The target is an autophagy-related protein from Paramecium.

Target sequence: MQFQNLSYKDNNSFEERKEKFQIYQQKHPTKIPLIIERHPKCTLKLLDRPEVLIDETQKGTKLLQILQEKLQENSKNCSIFIFYTNTNTQFPLESQMKEAAQNHKDEDGFLYLTYNNQETLG

Starting binder: NRLKAEIARLEREIAEVEAILAKFPAKGVDEFPGALRSPEEEMHFNILVQLRVRLRKAERELAELEANQ

Predicted structure:
């Protein structure tokens, strides 16, 4: 059972995260492994699992679509915003996932993102 | 020497676990790699991760010993 205030990095050591990334990359070389977590003040549902693989050629709009579907918001006026976790800056929906990962990935290899139903991370 | 034997043992254990994991059916889930794993598959995946962590540690220790000769 995951504790409510524990992040992926709290539950997984750096060495574990690095090895998980390598396994995913070796098995899925054309996909981007990322970790997406709910902002603490977000009122949307929690995702079942934070680990996501997305085709490297997809744009950030695909990630938004995935979140909308998993959070059951895909056919409504959706207020889902995505941020780079390490800088609290808005994730650009028009960028390819490959470029986003290359520019923002963690030392363990994963790209860390946060979702919120508010436009600013606060 | 002990490190070389440990590395060889870990490599064999990893190969065994990878063979076990390969027997599970391919999943069609593109976006959430762990969502459809059975408890048995998840157990072996977690074992694989831990074995790889141990292997990398042993490899680093061996490299350090050989560099300090």
């Amino acid at each position: 059972m995951q504790f409510q205030n524990l992040s992926y990095k709290d539950n997984n050591s750096f060495e574990e995260r690095k090895e998980k990334f390598q396994i995913y990359q070796q098995k899925h070389p054309t996909k981007i492994p990322l970790i997406i977590e709910r902002h603490p003040k977000c009122t949307l549902k929690l995702l079942d699992r934070p680990e996501v693989l997305i085709d490297e050629t997809q744009k950030g709009t695909k990630l938004l679509q995935i979140l909308q579907e998993k959070l059951q918001e895909n056919s409504k006026n959706c207020s889902i915003f995505i941020f780079y976790t390490n800088t609290n800056t808005q994730f650009p929906l028009e960028s390819q996932m490959k470029e986003a990962a290359q520019n923002h990935k963690d030392e363990d290899g994963f790209l860390y993102l946060t979702y919120n139903n508010q436009e600013t991370l606060g | 020497n002990r490190l070389k034997a440990e590395i060889a043992r870990l490599e064999r254990e990893i190969a065994e676990v990878e063979a076990i994991l390969a027997k599970f059916p391919a999943k069609g889930v593109d976006e959430f790699p762990g969502a459809l794993r059975s408890p048995e598959e998840e157990m072996h995946f977690n074992i694989l991760v831990q074995l790889r962590v141990r292997l990398r540690k042993a490899e680093r220790e061996l490299a350090e010993l050989e560099a300090n000769q």

Nothing here is measured: the structures are computed, and each effect on binding reflects how a structure prediction model rates the interface.

Step 1 makes the binder loop swaps A26E, E31Y, G34P and A35G. A26 has no stable contact, E31 pairs backbones with target L53 and touches I66, and G34 hydrogen-bonds to target R49, which A35 grazes. Predicted binding is about unchanged, so the starting design remains the parent. Y31 meets target V52 and I66, and P34 meets D48 and R49, perhaps offsetting the lost hydrogen bonds and binder P33's lost packing.

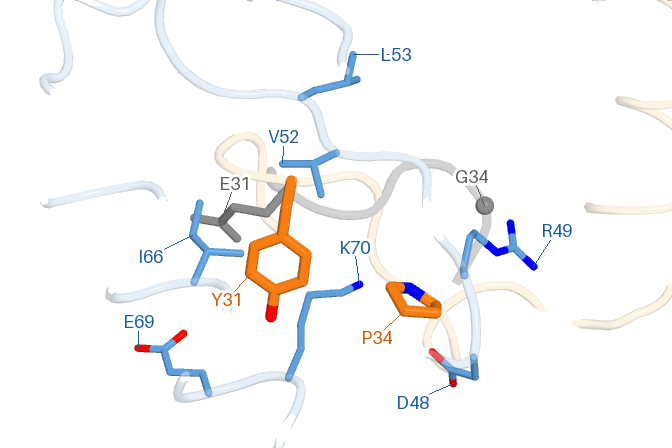
E31Y and G34P near target R49, V52 and I66, with old side chains gray, new ones orange and target residues blue. These views use one predicted model apiece and draw its polar contacts as dashes; the text follows the consensus of the predictions, so the two can differ.

Step 2 tries D30N, at a loop residue that brushes target K31 and L53. The result is a predicted gain, and this becomes the parent. N30 only grazes L53, so the contacts do not explain the improvement.

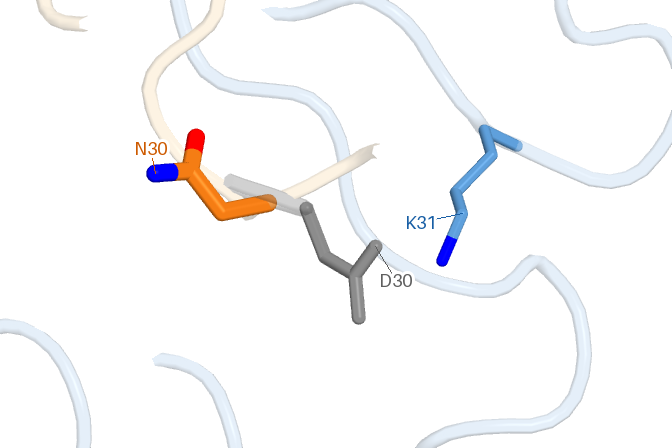
D30N beside target K31.

Step 3 combines F32Q, R37Y and E42R. In the loop, F32 rests against target V52, I66 and K70, and R37 hydrogen-bonds to Y24; E42, on helix 2, salt-bridges target R49. A large predicted loss follows, with no reliable placement of the binder. A polar group in a hydrophobic site and an arginine facing R49 are both plausible causes.

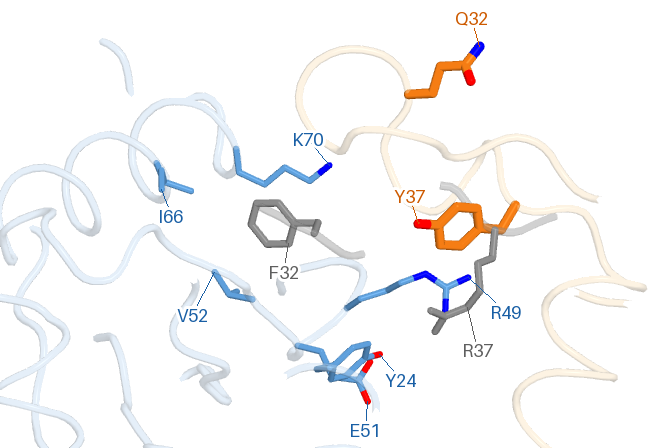
F32Q and R37Y overlaid on the parent's pose, near target Y24, V52 and I66.

Step 4, A35D, replaces a loop alanine that skims target R49. Predicted binding stays level, and the swap is dropped. Salt bridges form from D35 to target K70 and from binder R37 to target E51, but may barely repay the cost of shedding water.

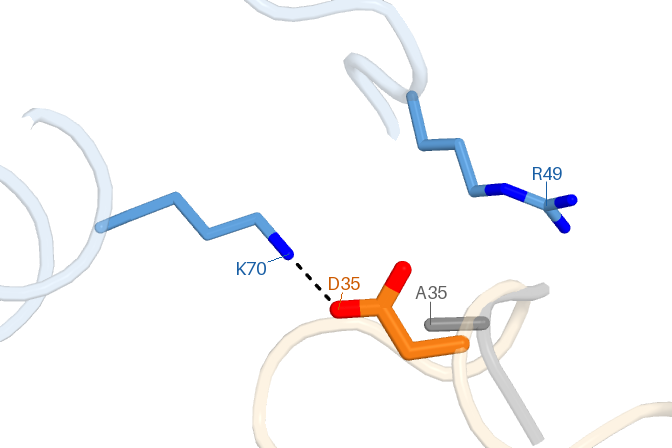
A35D with target R49 and K70.

Step 5 puts E31R where the loop pairs with target L53 and leans on I66. The variant is predicted to bind far worse, and its pose is uncertain. The added positive charge may be repelled by nearby target K62 and K70.

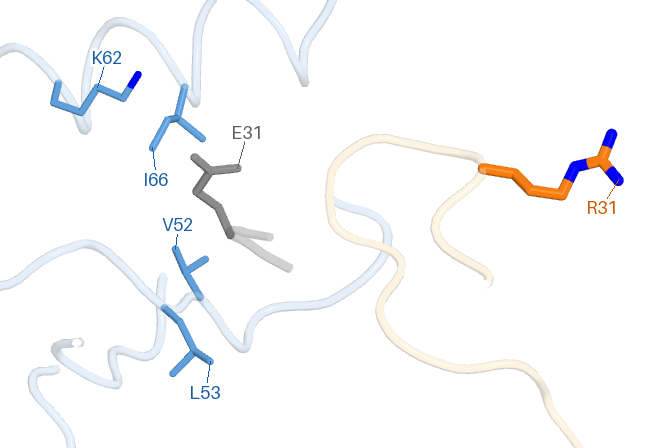
E31R overlaid on the parent's pose, near target L53, K62 and I66.

Step 6 brings E18N, G34L and R37M. E18, on helix 1, has no lasting contact, while G34 and R37 hydrogen-bond to target R49 and Y24, respectively. The prediction hardly moves, and the parent stays. Both bonds vanish, with L34 against target E51 possibly compensating.

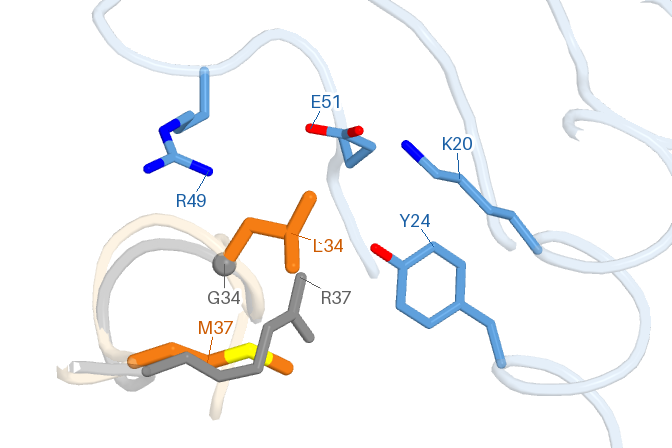
G34L and R37M near target Y24, R49 and E51.

Step 7 alters the loop with V29I, E31F, G34P and L36D. V29 touches target K31, E31 and G34 bond to target L53 and R49, and L36 is unengaged. This gives a predicted loss. I29 gains a backbone bond to K31 and P34 meets target R49 and E51, but F31 loses the L53 pairing. Step 1 tolerates losing that pairing, so the missing packing against target I66 may matter too.

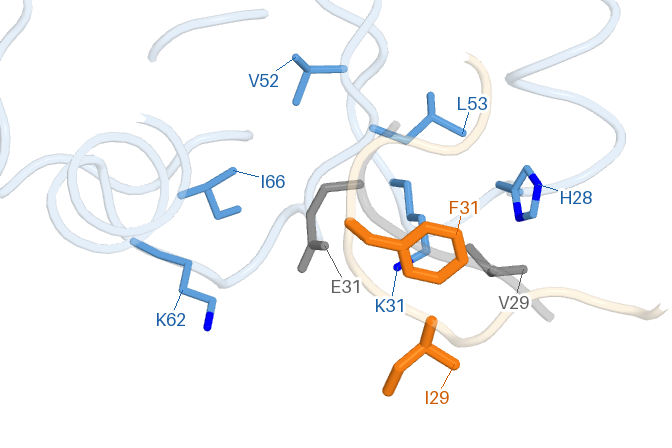
E31F and V29I near target K31, L53 and I66.

Step 8 joins V29L and G34L, at loop contacts with target K31 and R49, to R52V and R56N on helix 2. Both arginines salt-bridge target E19, and R52 also reaches Q22 and I23. The predicted loss is large. The binder shifts, both bridges and the pairing with target L53 disappear, and binder E42 nears the like-charged target E51. The shorter side chains may anchor the helix poorly, though no swap is isolated.

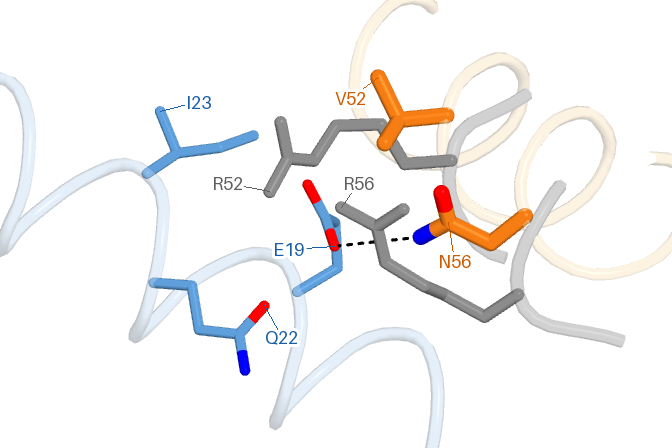
R52V and R56N facing target E19, Q22 and I23.

Step 9 is P33D, at a loop proline lying against target Y24 and L53. It is predicted to bind worse. D33 finds no stable partner, although binder R37 gains a bridge to target E51. The site probably prefers a compact, nonpolar ring to a charge.

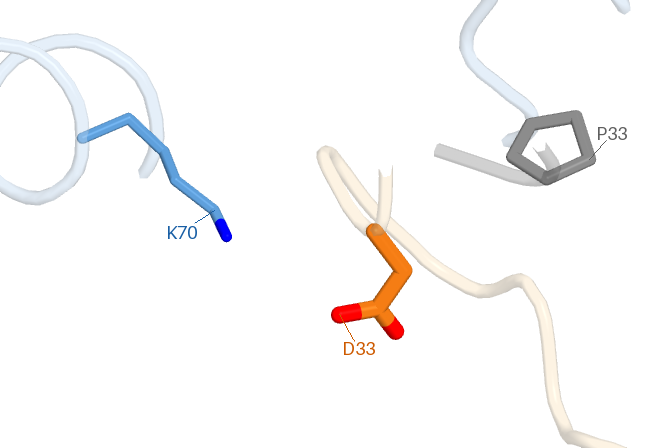
P33D near target K70, with the parent overlaid on the new pose.

Step 10 introduces A22D on helix 1 and G28P, E31T and A35D in the loop. A22 and G28 are unengaged, E31 contacts target L53 and I66, and A35 grazes R49. A predicted gain carries all four into the parent. D22 bridges to target K27, P28's backbone bonds to target K31, and T31 keeps the L53 pairing. D35 bridges to target K70, despite nearing D48, while binder N30 and R37 add contacts with target D55, K62 and E51. A35D alone changes little, so the benefit likely needs at least one of the others.

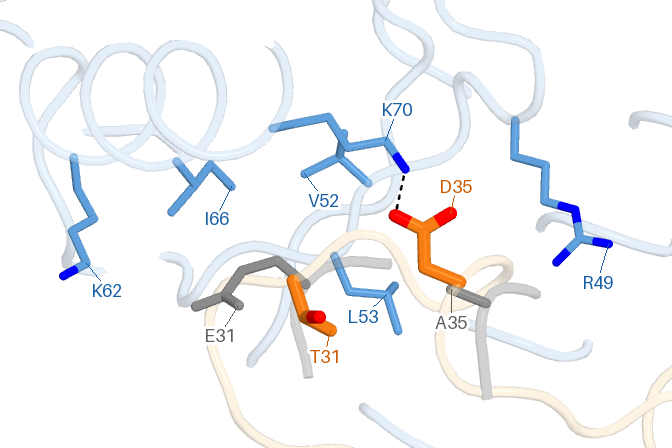
E31T and A35D near target R49, L53 and K70.

Step 11 tests R52D, at the helix 2 arginine that covers target I23 and pairs with E19. Predicted binding falls sharply, and no dependable pose emerges. Aspartate probably repels E19 and is too short and polar to cover I23.

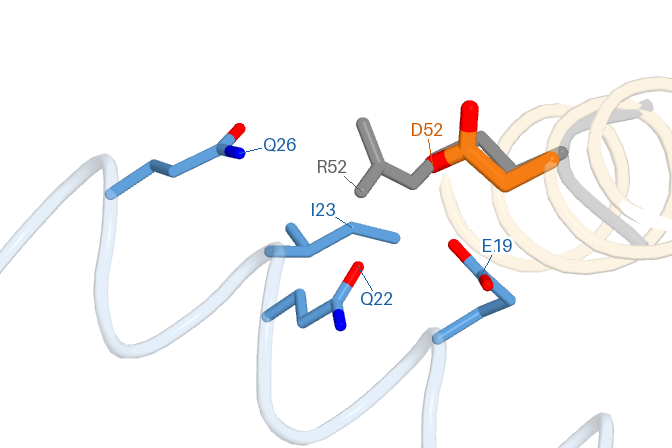
R52D overlaid on the parent's pose, near target E19 and I23.

Step 12 makes E18D, K27L and L36V. The binder's loop K27 brushes target K31, and the other two lack stable contacts. The variant is predicted to bind better and becomes the parent. D18 bridges to the target's K27, L27 settles against target H28, and binder V29 gains a backbone bond to K31; V36 stays unengaged. Both the new contacts and the removal of a positive charge near K31 could contribute.

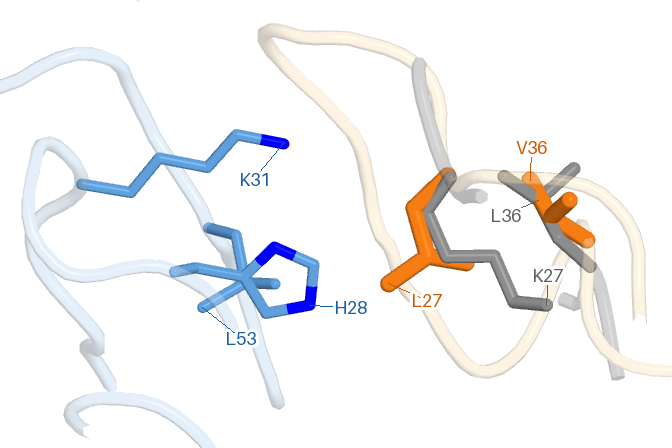
K27L and L36V with target H28, K31 and L53.

Step 13 combines L27V, F32L, F45Y and R60E. L27 touches target H28, and F32 nestles among target I36, L47, V52, I66 and K70. On helix 2, F45 covers target K20, I23 and Y24, and R60 skims E15. The outcome is a large predicted loss. L32 retains only I66 and K70, and Y45 now meets target I23 and K27. Leucine may underfill the pocket, but the other swaps could share the blame.

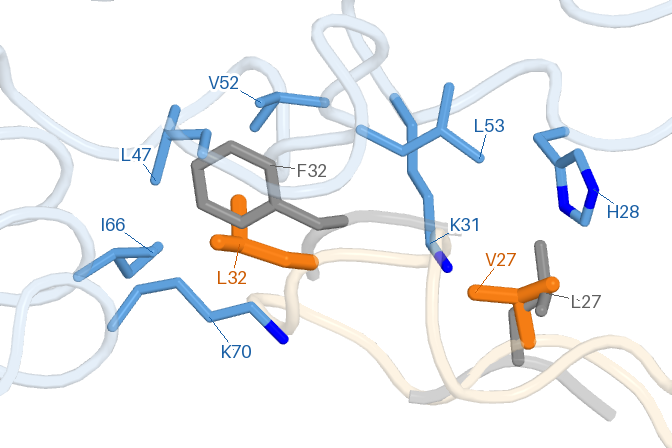
F32L and L27V near target H28, L47, V52 and I66.

Step 14, R37Q, replaces the loop arginine that bonds to target Y24 and E51. There is no clear predicted change, and the parent is retained. Q37 holds neither partner, suggesting that these polar links add little.

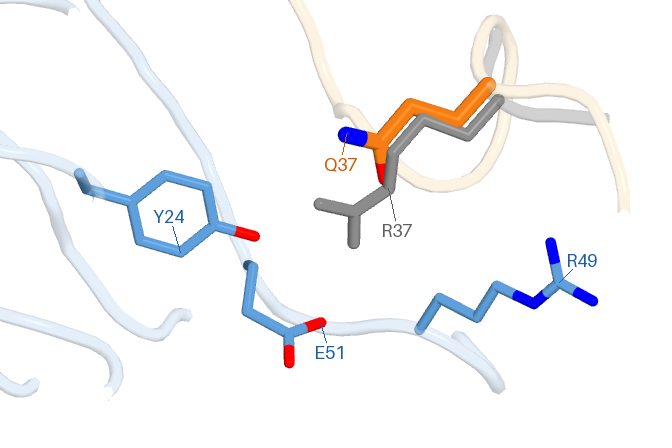
R37Q near target Y24, R49 and E51.

Step 15 applies F32L, P33A, E42D and L48I. F32 occupies its pocket and P33 touches target Y24, V52 and L53; on helix 2, E42 pairs with target R49 and L48 contacts I23. This design is predicted to bind much worse. D42 keeps its bridge and A33 gains a backbone bond to target E51, but L32, A33 and I48 all give up packing, the likely cost.

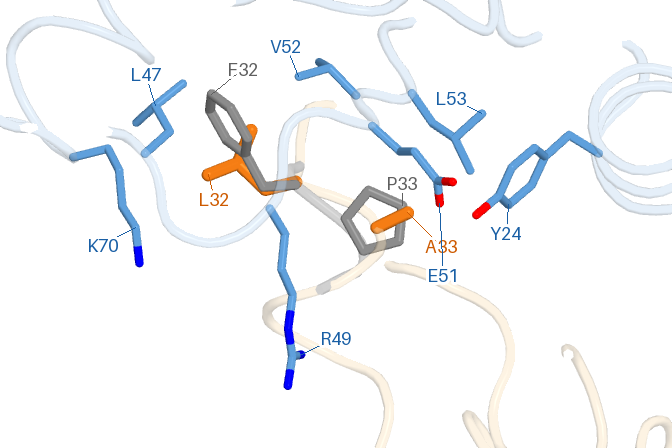
F32L and P33A near target Y24, E51, V52 and K70.

Step 16 makes F32V and P33A at the loop's contacts around target V52, plus F45R and R52H at helix 2's contacts around target I23. A large predicted loss results, without a trustworthy pose. Disturbing both hydrophobic patches together probably leaves too little to seat the binder.

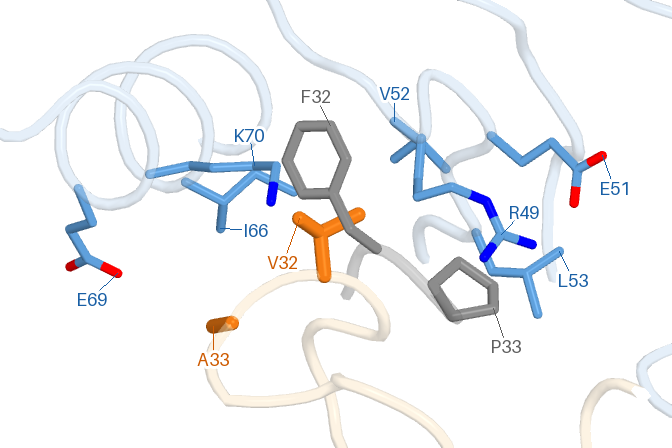
F32V and P33A overlaid on the parent's pose, near target V52, L53 and I66.

Step 17 tries R52L, where arginine reaches target E19, I23 and Q26. Predicted binding is much the same, so R52 stays. Leucine loses the salt bridge and hydrogen bond yet still lies against E19 and I23, which suggests that nonpolar reach matters more here than positive charge.

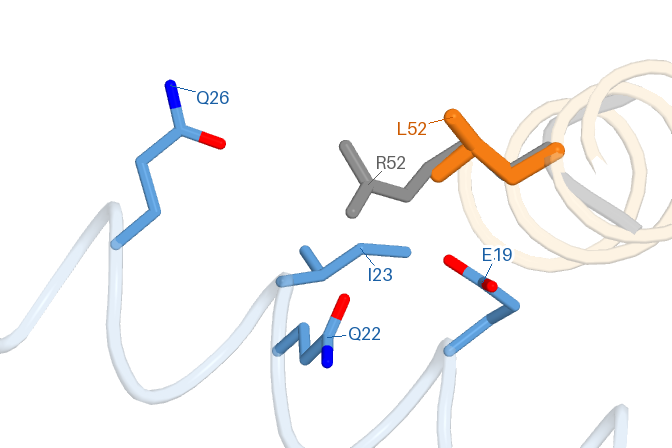
R52L facing target E19, I23 and Q26.

Step 18 brings L27A, E42W and L48H, at residues contacting target H28, R49 and I23, respectively. The predicted loss is large. A27 only skims H28, W42 touches R49 without a salt bridge, and H48 stays on I23, while the loop's backbone bonds to target K31 disappear. A looser loop, lost charge pairing and a polar ring against I23 may each contribute.

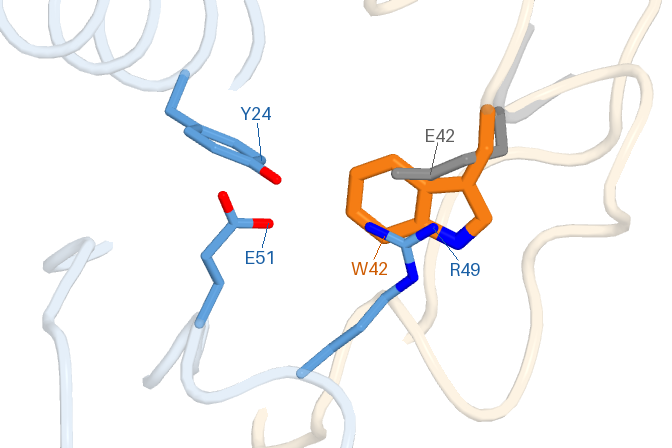
E42W near target Y24, R49 and E51.

Step 19 combines P28K, T31N, F32L and R52L. P28 and T31 make backbone bonds to target K31 and L53, F32 fills its pocket, and R52 spans target E19, I23 and Q26. The variant is predicted to bind far worse. The binder moves, K28 loses the K31 bond, and L32 is left with only a backbone bond to target K70. Since R52L alone is tolerated, the loop swaps are the likelier cause.

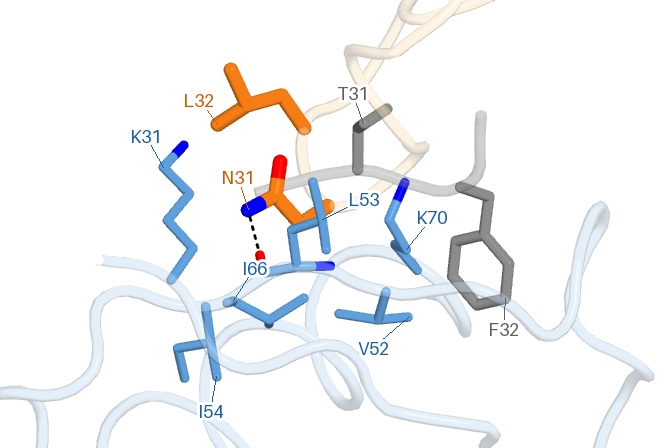
F32L and T31N near target L53, I66 and K70, with the parent overlaid on the new pose.

The best design is the parent from step 12, predicted to bind far better than the start, with a confidently modelled interface. It carries E18D, A22D, K27L, G28P, D30N, E31T, A35D and L36V.

Final binder: NRLKAEIARLEREIAEVDAILDKFPALPVNTFPGDVRSPEEEMHFNILVQLRVRLRKAERELAELEANQ

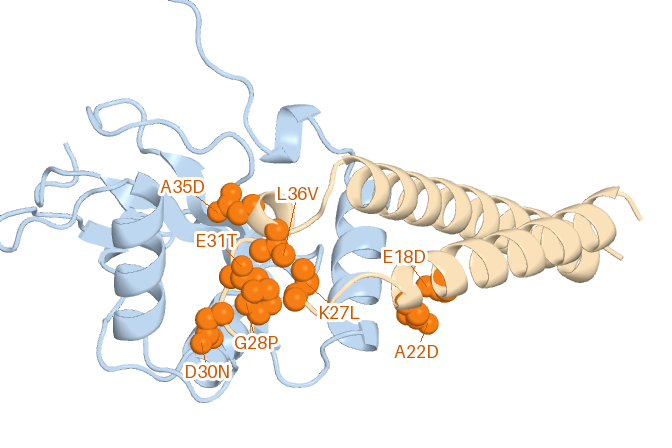
The final complex, with the target pale blue, the binder pale orange and side chains that differ from the start as orange spheres.

The predictions favor a binder that grips this target with both a loop and a helix. In the loop, they favor phenylalanine at 32 for the pocket formed by target I36, L47, V52, I66 and K70: every replacement accompanies a large predicted loss, though none is tested alone. They also favor proline at 33 against target Y24 and L53, asparagine over aspartate at 30, leucine at 27 against target H28, and backbone hydrogen bonds from 28, 29 and 31 to target K31 and L53.

On helix 2, the favored pattern is hydrophobic F45 and L48 around target I23, with a side chain at 52 that can also cover it, such as arginine or leucine. Acids at binder 18, 22, 35 and 42 complement target K27, K70 and R49, although an extra salt bridge does not assure a predicted gain, and R37's is dispensable. The predictions argue against arginine at 31, aspartate at 33 or 52, and combinations that shrink the side chains covering the hydrophobic patches.